Replacing residues in a minibinder against autophagy-related protein 101

The target was fungal autophagy-related protein 101, a subunit of the complex that initiates autophagy. Its binding site combined strands, two helical segments and neighboring loops, presenting both nonpolar patches and charged side chains.

Target sequence: MEPRRRPEYHIDIFADLACVKDVVKAILHTIFFHRYFTSILPLTRDLLDLTLPAIDDVDLETLIEQRTMALVRAIEGTHQQRGRGQLVVQFFEKKRKKAYFFGRAEEDVCWEQWTLDVTLAQPRTETVRRAMTKSLEKAAHKIISIVNRDKDHIPPITTTDANPFPYQIVVNPKSVAENDWRPRIGLF

The starting binder had 64 residues in a two-helix fold: DEAELRQLSFLAKAEFYQKKLKKIQKAYRKSGDDSPEAYERYQKARNEVMDDFDDFLLVLLVPR

A model of the two together, with the target as the first chain:
Amino acid sequence: MEPRRRPEYHIDIFADLACVKDVVKAILHTIFFHRYFTSILPLTRDLLDLTLPAIDDVDLETLIEQRTMALVRAIEGTHQQRGRGQLVVQFFEKKRKKAYFFGRAEEDVCWEQWTLDVTLAQPRTETVRRAMTKSLEKAAHKIISIVNRDKDHIPPITTTDANPFPYQIVVNPKSVAENDWRPRIGLF
Amino acid sequence: DEAELRQLSFLAKAEFYQKKLKKIQKAYRKSGDDSPEAYERYQKARNEVMDDFDDFLLVLLVPR
């Protein structure tokens, strides 16, 4: 099947074990703030000298917490020497287009993807601490720049649903290194 | 203090822009007009609201 060319963005996160959870959550909230499109209750959160937007939404916060904790546990539990993890955010639209009312087919079509590449830092020096702060600033600026520039691909909202765009957060889509399944992203 | 005033300003502006965006989306949804011209008008209106708000958000990222 021909996949639609959709934007795929990459954000690098460099954080020590003490703050990696908060940093990942902050980055996720920043992305969702610009792509949530429901009535949101906005918040701000301060982290590492930055003020970042966030969403006061219980279901979203629960999902973000669960996925971030799973990512951190995976980073800590792996025997890989790199201390790395990956988290993928996808936004979907329901395609309800029926040419002829044949009882076919709503399917979820991904229109935007974000990949967060997390590297666990060793926090032994002031240099590492400054690098973490710079990494967060760089990630936040990149996200804001992307969302400000790239809007034309966002589907129109044609439903009354409270959440017009389904989303998912996937932890380590290739967490089993010995298994070389070729169509991981081909599942879409 | 100054930080608290900026946060309160952010919250008020976020609510204002969300209402504008929701209104634009509702108007397009209710029009039932699937034409490329209607979509382009909707997209332009949406993007203008988002641009205005994104410019404001850059202020929040300035280090103290």

Every structure and every effect on binding described here came from computation rather than experiment. Each variant was made from the best design so far, called the reference, and compared with it.

The first variant had lysine in place of Ala3, on the binder's first helix, and glutamine in place of Asp54, on its second. It was predicted to bind more tightly. Ala3 had made no steady contact, whereas Lys3 formed a salt bridge with target Asp46. Gln54 lay against target Asn148 as the aspartate had, but without the charge. Either replacement could have helped, and both entered the reference.

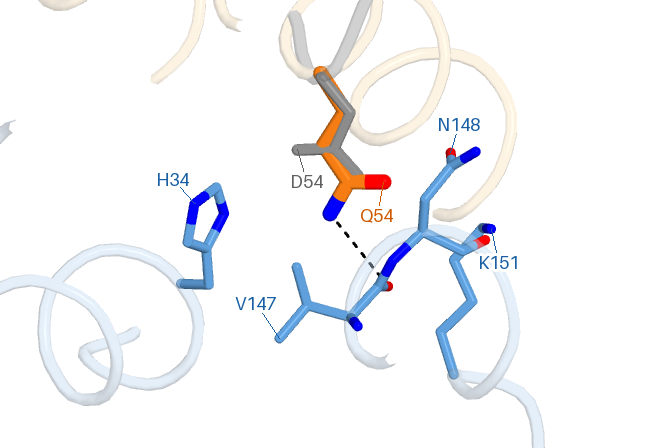
Glutamine in place of Asp54, with the old side chain gray, the new one orange, and target His34, Val147, Asn148 and Lys151 blue. In every panel, a dashed line is a polar contact in that particular model; some don't hold up in repeat predictions, and the text doesn't count them.

Lysine in place of Leu21, on the first helix, left predicted binding about the same. The leucine had no lasting target contact in this reference, and the lysine only grazed target Phe37, so there was apparently little to lose or gain. Leucine stayed.

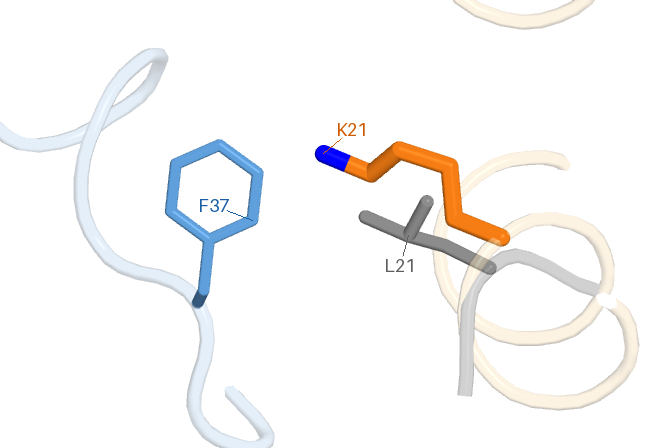
Lysine in place of Leu21, near target Phe37.

Serine in place of Tyr42 and tyrosine in place of Asp51, both on the second helix, caused a large predicted loss. Tyr42 had rested on target Pro156, and Asp51 had formed a salt bridge with target Lys151. The variant could not be placed confidently on the target, so losing the ring and the charge pair was only a possible explanation. Neither replacement was kept.

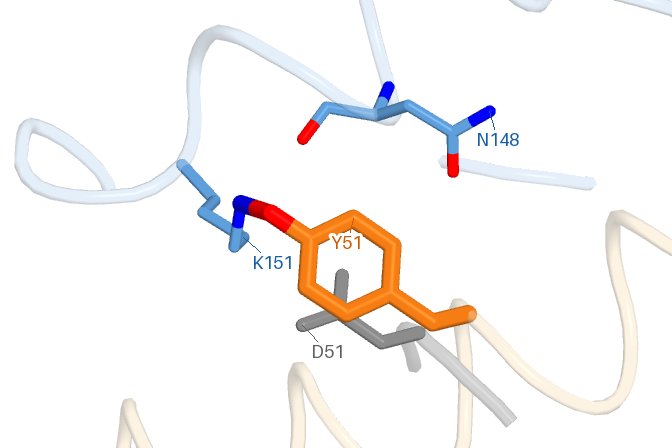
Tyrosine in place of Asp51, with target Asn148 and Lys151.

With valine in place of Leu11 and alanine in place of Leu58, predicted binding hardly changed, and the reference stood. Leu11 had touched target Pro42 and Leu43, while valine merely brushed the proline. Ala58 lost the leucine's contact with target Ile144. A new contact between binder Glu15 and target Pro42 may have partly offset these losses.

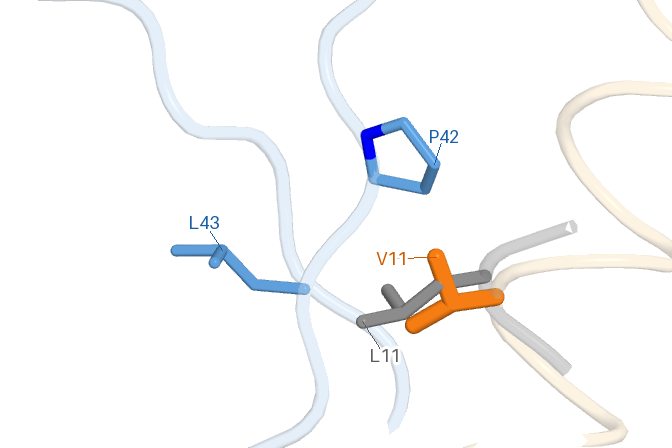
Valine in place of Leu11, beside target Pro42 and Leu43.

A variant with arginine in place of Glu15 and asparagine in place of Gln25, both on the first helix, was expected to be a stronger binder. Unlike the glutamate, Arg15 settled against target Pro42, while the shorter Asn25 still reached target Ile157. Binder Tyr42 and Arg46 also gained hydrogen bonds to the target backbone at Ile157 and Pro155, suggesting a better fit along that loop. The pair was carried forward.

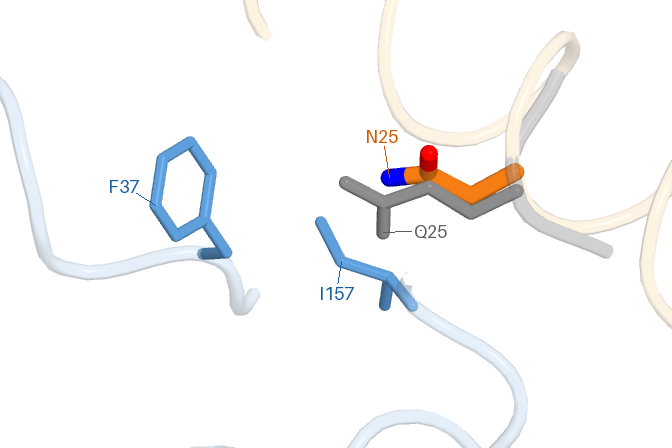
Asparagine in place of Gln25, with target Phe37 and Ile157.

Isoleucine in place of Arg46, together with tryptophan in place of Phe53, made predicted binding far weaker, and both were dropped. From the second helix, Arg46 had donated hydrogen bonds to the target backbone at Lys151, Ile154 and Pro155, which an isoleucine side chain cannot do. Phe53 had lain against target Phe33. No reliable model of the new complex emerged.

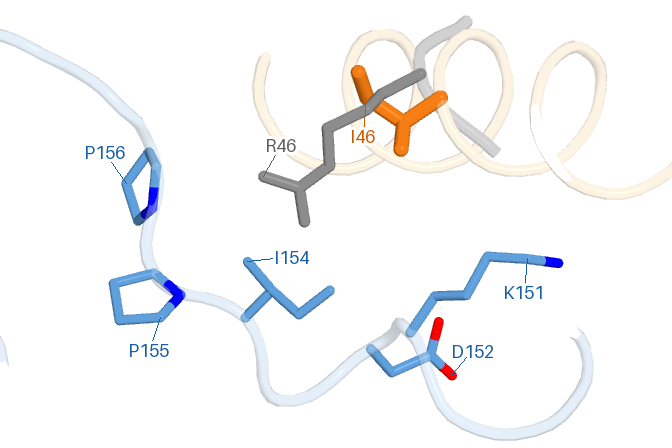
Isoleucine in place of Arg46, with target Lys151, Ile154 and Pro155.

Tyrosine in place of Phe10 and phenylalanine in place of Leu11 gave a predicted loss. Tyr10 retained contacts with target Phe33, Thr44 and Pro53 and added Pro42 and Leu43, including a hydrogen bond to the latter's backbone. Phe11 kept the leucine's partners. These contacts did not explain the result, although the larger side chains may have shifted the first helix. The reference was unchanged.

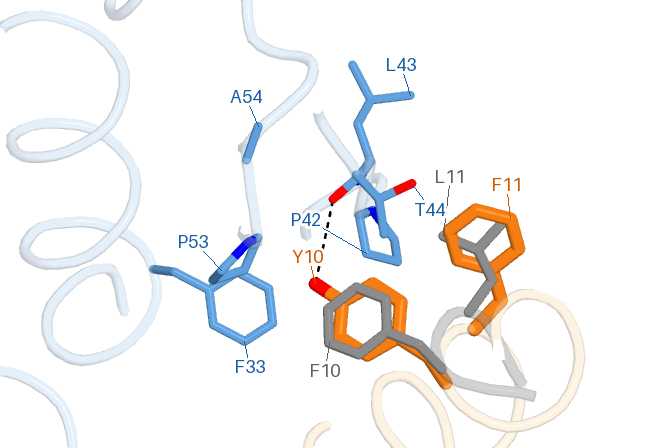
Tyrosine in place of Phe10 and phenylalanine in place of Leu11, with target Phe33, Pro42, Leu43, Thr44 and Pro53.

Predicted binding held level with lysine in place of Gln43 and glutamate in place of Gln54, so neither was adopted. Gln43 had hydrogen-bonded to the backbone of target Asp152, a residue the lysine scarcely reached. Glu54 exchanged backbone hydrogen bonds to target Val147 and Asn148 for a salt bridge with target Lys151. Gains and losses may have cancelled.

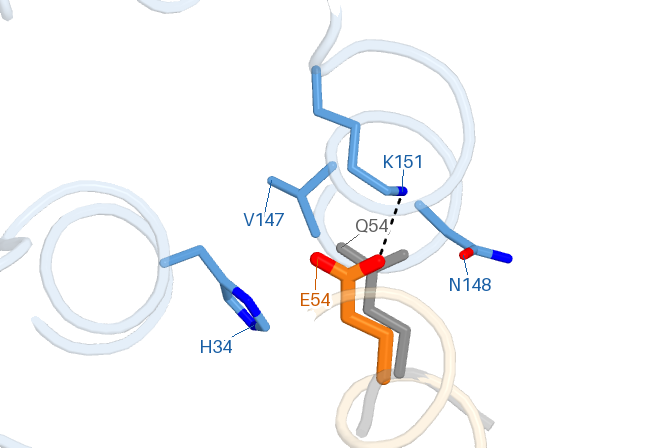
Glutamate in place of Gln54, with target His34, Val147, Asn148 and Lys151.

Methionine in place of Gln18 and serine in place of Asp51 brought a predicted gain. Gln18 had touched only target Ile40, whereas the flexible, nonpolar methionine also reached Phe33 and Pro42 in the same hydrophobic patch. On the second helix, Ser51 traded a salt bridge for hydrogen bonds to target Asn148 and Lys151. The two contributions were not separated, and this variant became the reference.

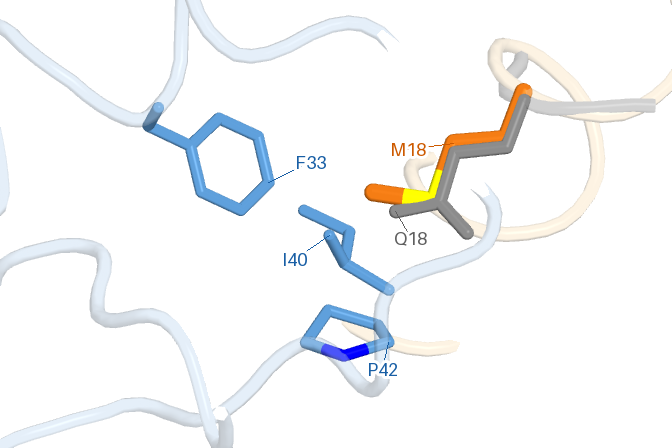
Methionine in place of Gln18, with target Phe33, Ile40 and Pro42.

Threonine in place of Gln54 made no clear difference to predicted binding. The glutamine had reached target His34, Val147 and Asn148, while the shorter threonine touched and hydrogen-bonded to Asn148 alone. The longer reach seemed dispensable, but glutamine remained.

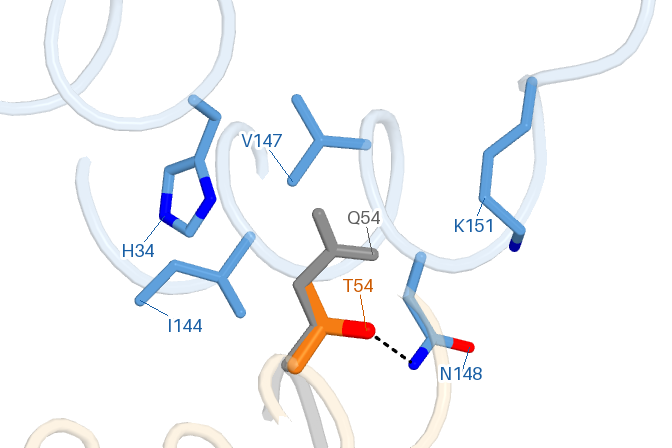
Threonine in place of Gln54, with target His34, Val147 and Asn148.

With aspartate in place of Met50, midway along the second helix, the design was predicted to bind much more weakly. Methionine had nestled among target Phe37, Lys151 and Ile154. Aspartate contacted only the lysine, forming a salt bridge that probably could not repay the lost nonpolar packing and the cost of partly burying a charge. Met50 was retained.

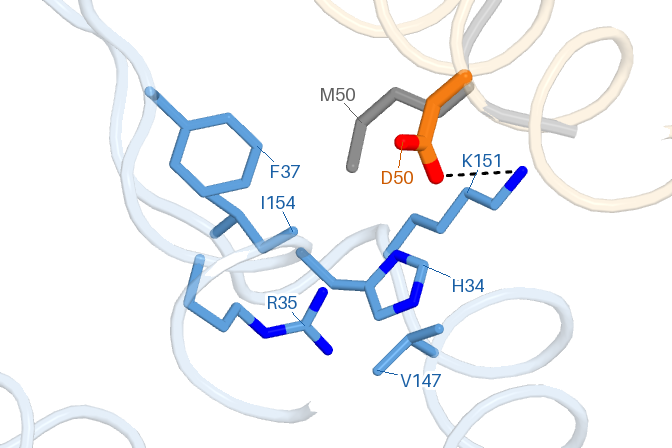
Aspartate in place of Met50, with target Phe37, Lys151 and Ile154.

Tyrosine in place of Asn47, combined with tryptophan in place of Phe53, was expected to make a weaker binder and was set aside. Tyr47 leaned on target Lys151 and Asp152 but lacked the asparagine's hydrogen bond to the aspartate. Trp53 kept target Phe33 and lost His34. The tryptophan had fared much worse alongside Ile46, in an earlier reference, hinting that binder Arg46 mattered.

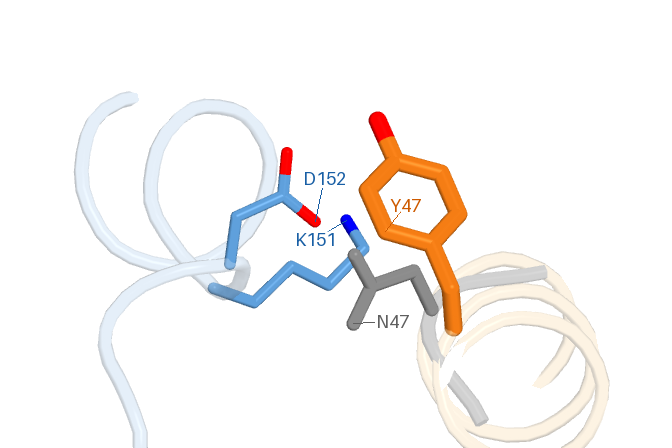
Tyrosine in place of Asn47, beside target Lys151 and Asp152.

Predicted binding was weaker with arginine in place of Lys22 and histidine in place of Tyr42. On the first helix, Arg22 hydrogen-bonded to target Ser39 but gave up the lysine's salt bridge with target Asp161. The smaller His42 ring lost both the packing against target Pro156 and the backbone hydrogen bond to target Ile157. The hold on that loop probably loosened, and the variant was discarded.

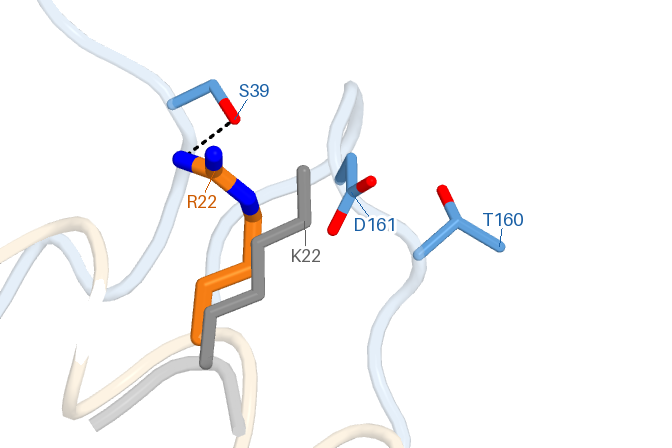
Arginine in place of Lys22, with target Ser39, Thr160 and Asp161.

Glutamine in place of Met18, again with arginine in place of Lys22, led to a predicted loss and was not kept. This time Arg22 both hydrogen-bonded to target Ser39 and paired with target Asp161. Gln18 touched target Ile40 but no longer Phe33 or Pro42, making reduced coverage of that patch the likelier cause.

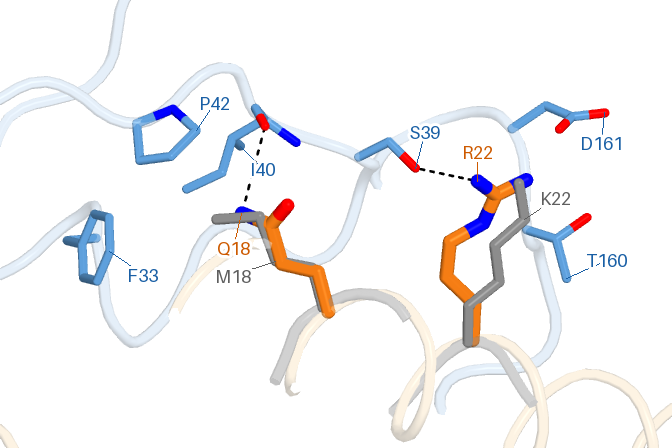
Glutamine in place of Met18 and arginine in place of Lys22, with target Phe33, Ser39, Ile40, Pro42 and Asp161.

A variant with only threonine in place of Asn47 was predicted to bind more weakly. Like the tyrosine tried there, threonine touched target Lys151 but missed the hydrogen bond to target Asp152. The asparagine's amide apparently had the reach and geometry for that bond, and it stayed.

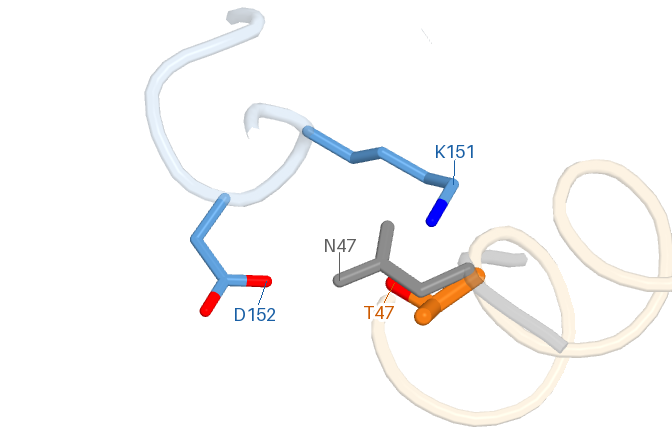
Threonine in place of Asn47, beside target Lys151 and Asp152.

Tryptophan in place of Leu60, near the end of the second helix, made predicted binding stronger. In the reference the leucine had no persistent target contact, whereas the broad indole ring lay across target Thr44, Thr51 and Pro53. Covering this strand surface probably explained the gain, and Trp60 joined the reference.

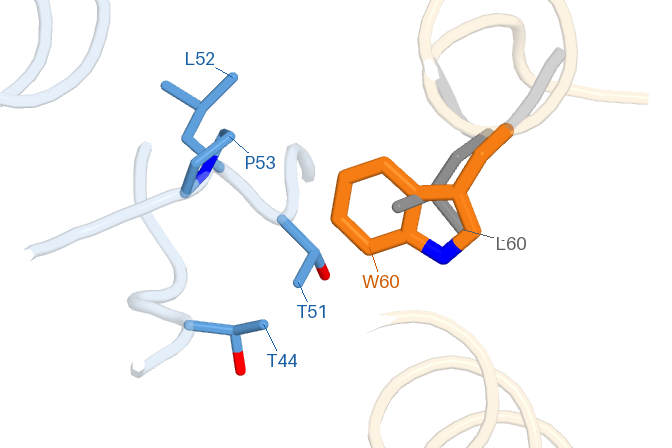
Tryptophan in place of Leu60, with target Thr44, Thr51, Leu52 and Pro53.

Arginine in place of Lys22 and glutamine in place of Arg64 left predicted binding essentially unchanged, so the reference stood. Arg22 lost the salt bridge with target Asp161 and only skimmed target Ser39 and Thr160. The binder's last residue made no steady contact in either form. This suggested that the earlier losses involving Arg22 owed more to the accompanying replacements at positions 42 and 18.

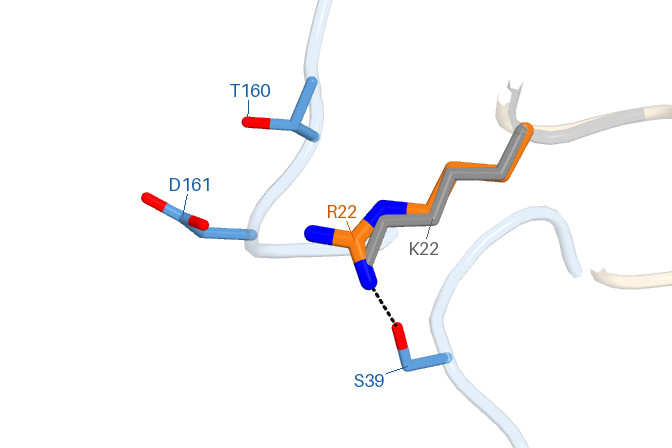
Arginine in place of Lys22, near target Ser39, Thr160 and Asp161.

The best design overall combined Lys3, Arg15, Met18, Asn25, Ser51, Gln54 and Trp60, and was predicted to bind far more tightly than the starting binder.

Final sequence: DEKELRQLSFLAKARFYMKKLKKINKAYRKSGDDSPEAYERYQKARNEVMSDFQDFLLVWLVPR

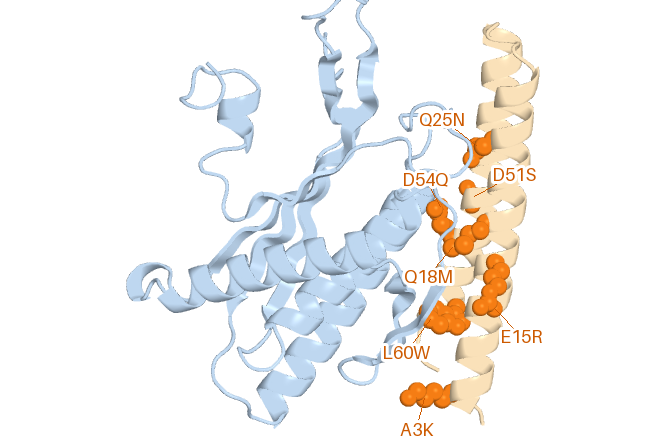
The whole final complex, with the target pale blue, the binder pale orange, and side chains that differ from the start as orange spheres.

Taken together, the predictions favored nonpolar side chains large enough to span the target's patches: methionine at binder position 50 against target Phe37 and Ile154, tryptophan at 60 across the strands, and probably methionine at 18 over target Phe33, Ile40 and Pro42. Along the target loop from Lys151 to Ile157, they favored well-placed hydrogen bonds from binder Asn47 and, judging from paired replacements, Arg46 and Tyr42. Binder position 54 accepted several polar residues, and positions 21 and 64 tolerated the replacements tried.

The predictions argued against aspartate at binder position 50, against giving up the amide at 47 and, less directly, against bulkier aromatics at 10, 11 and 53. An added salt bridge or hydrogen bond did not reliably strengthen predicted binding, so the favored approach was to preserve the bonds to the loop while covering more nonpolar surface.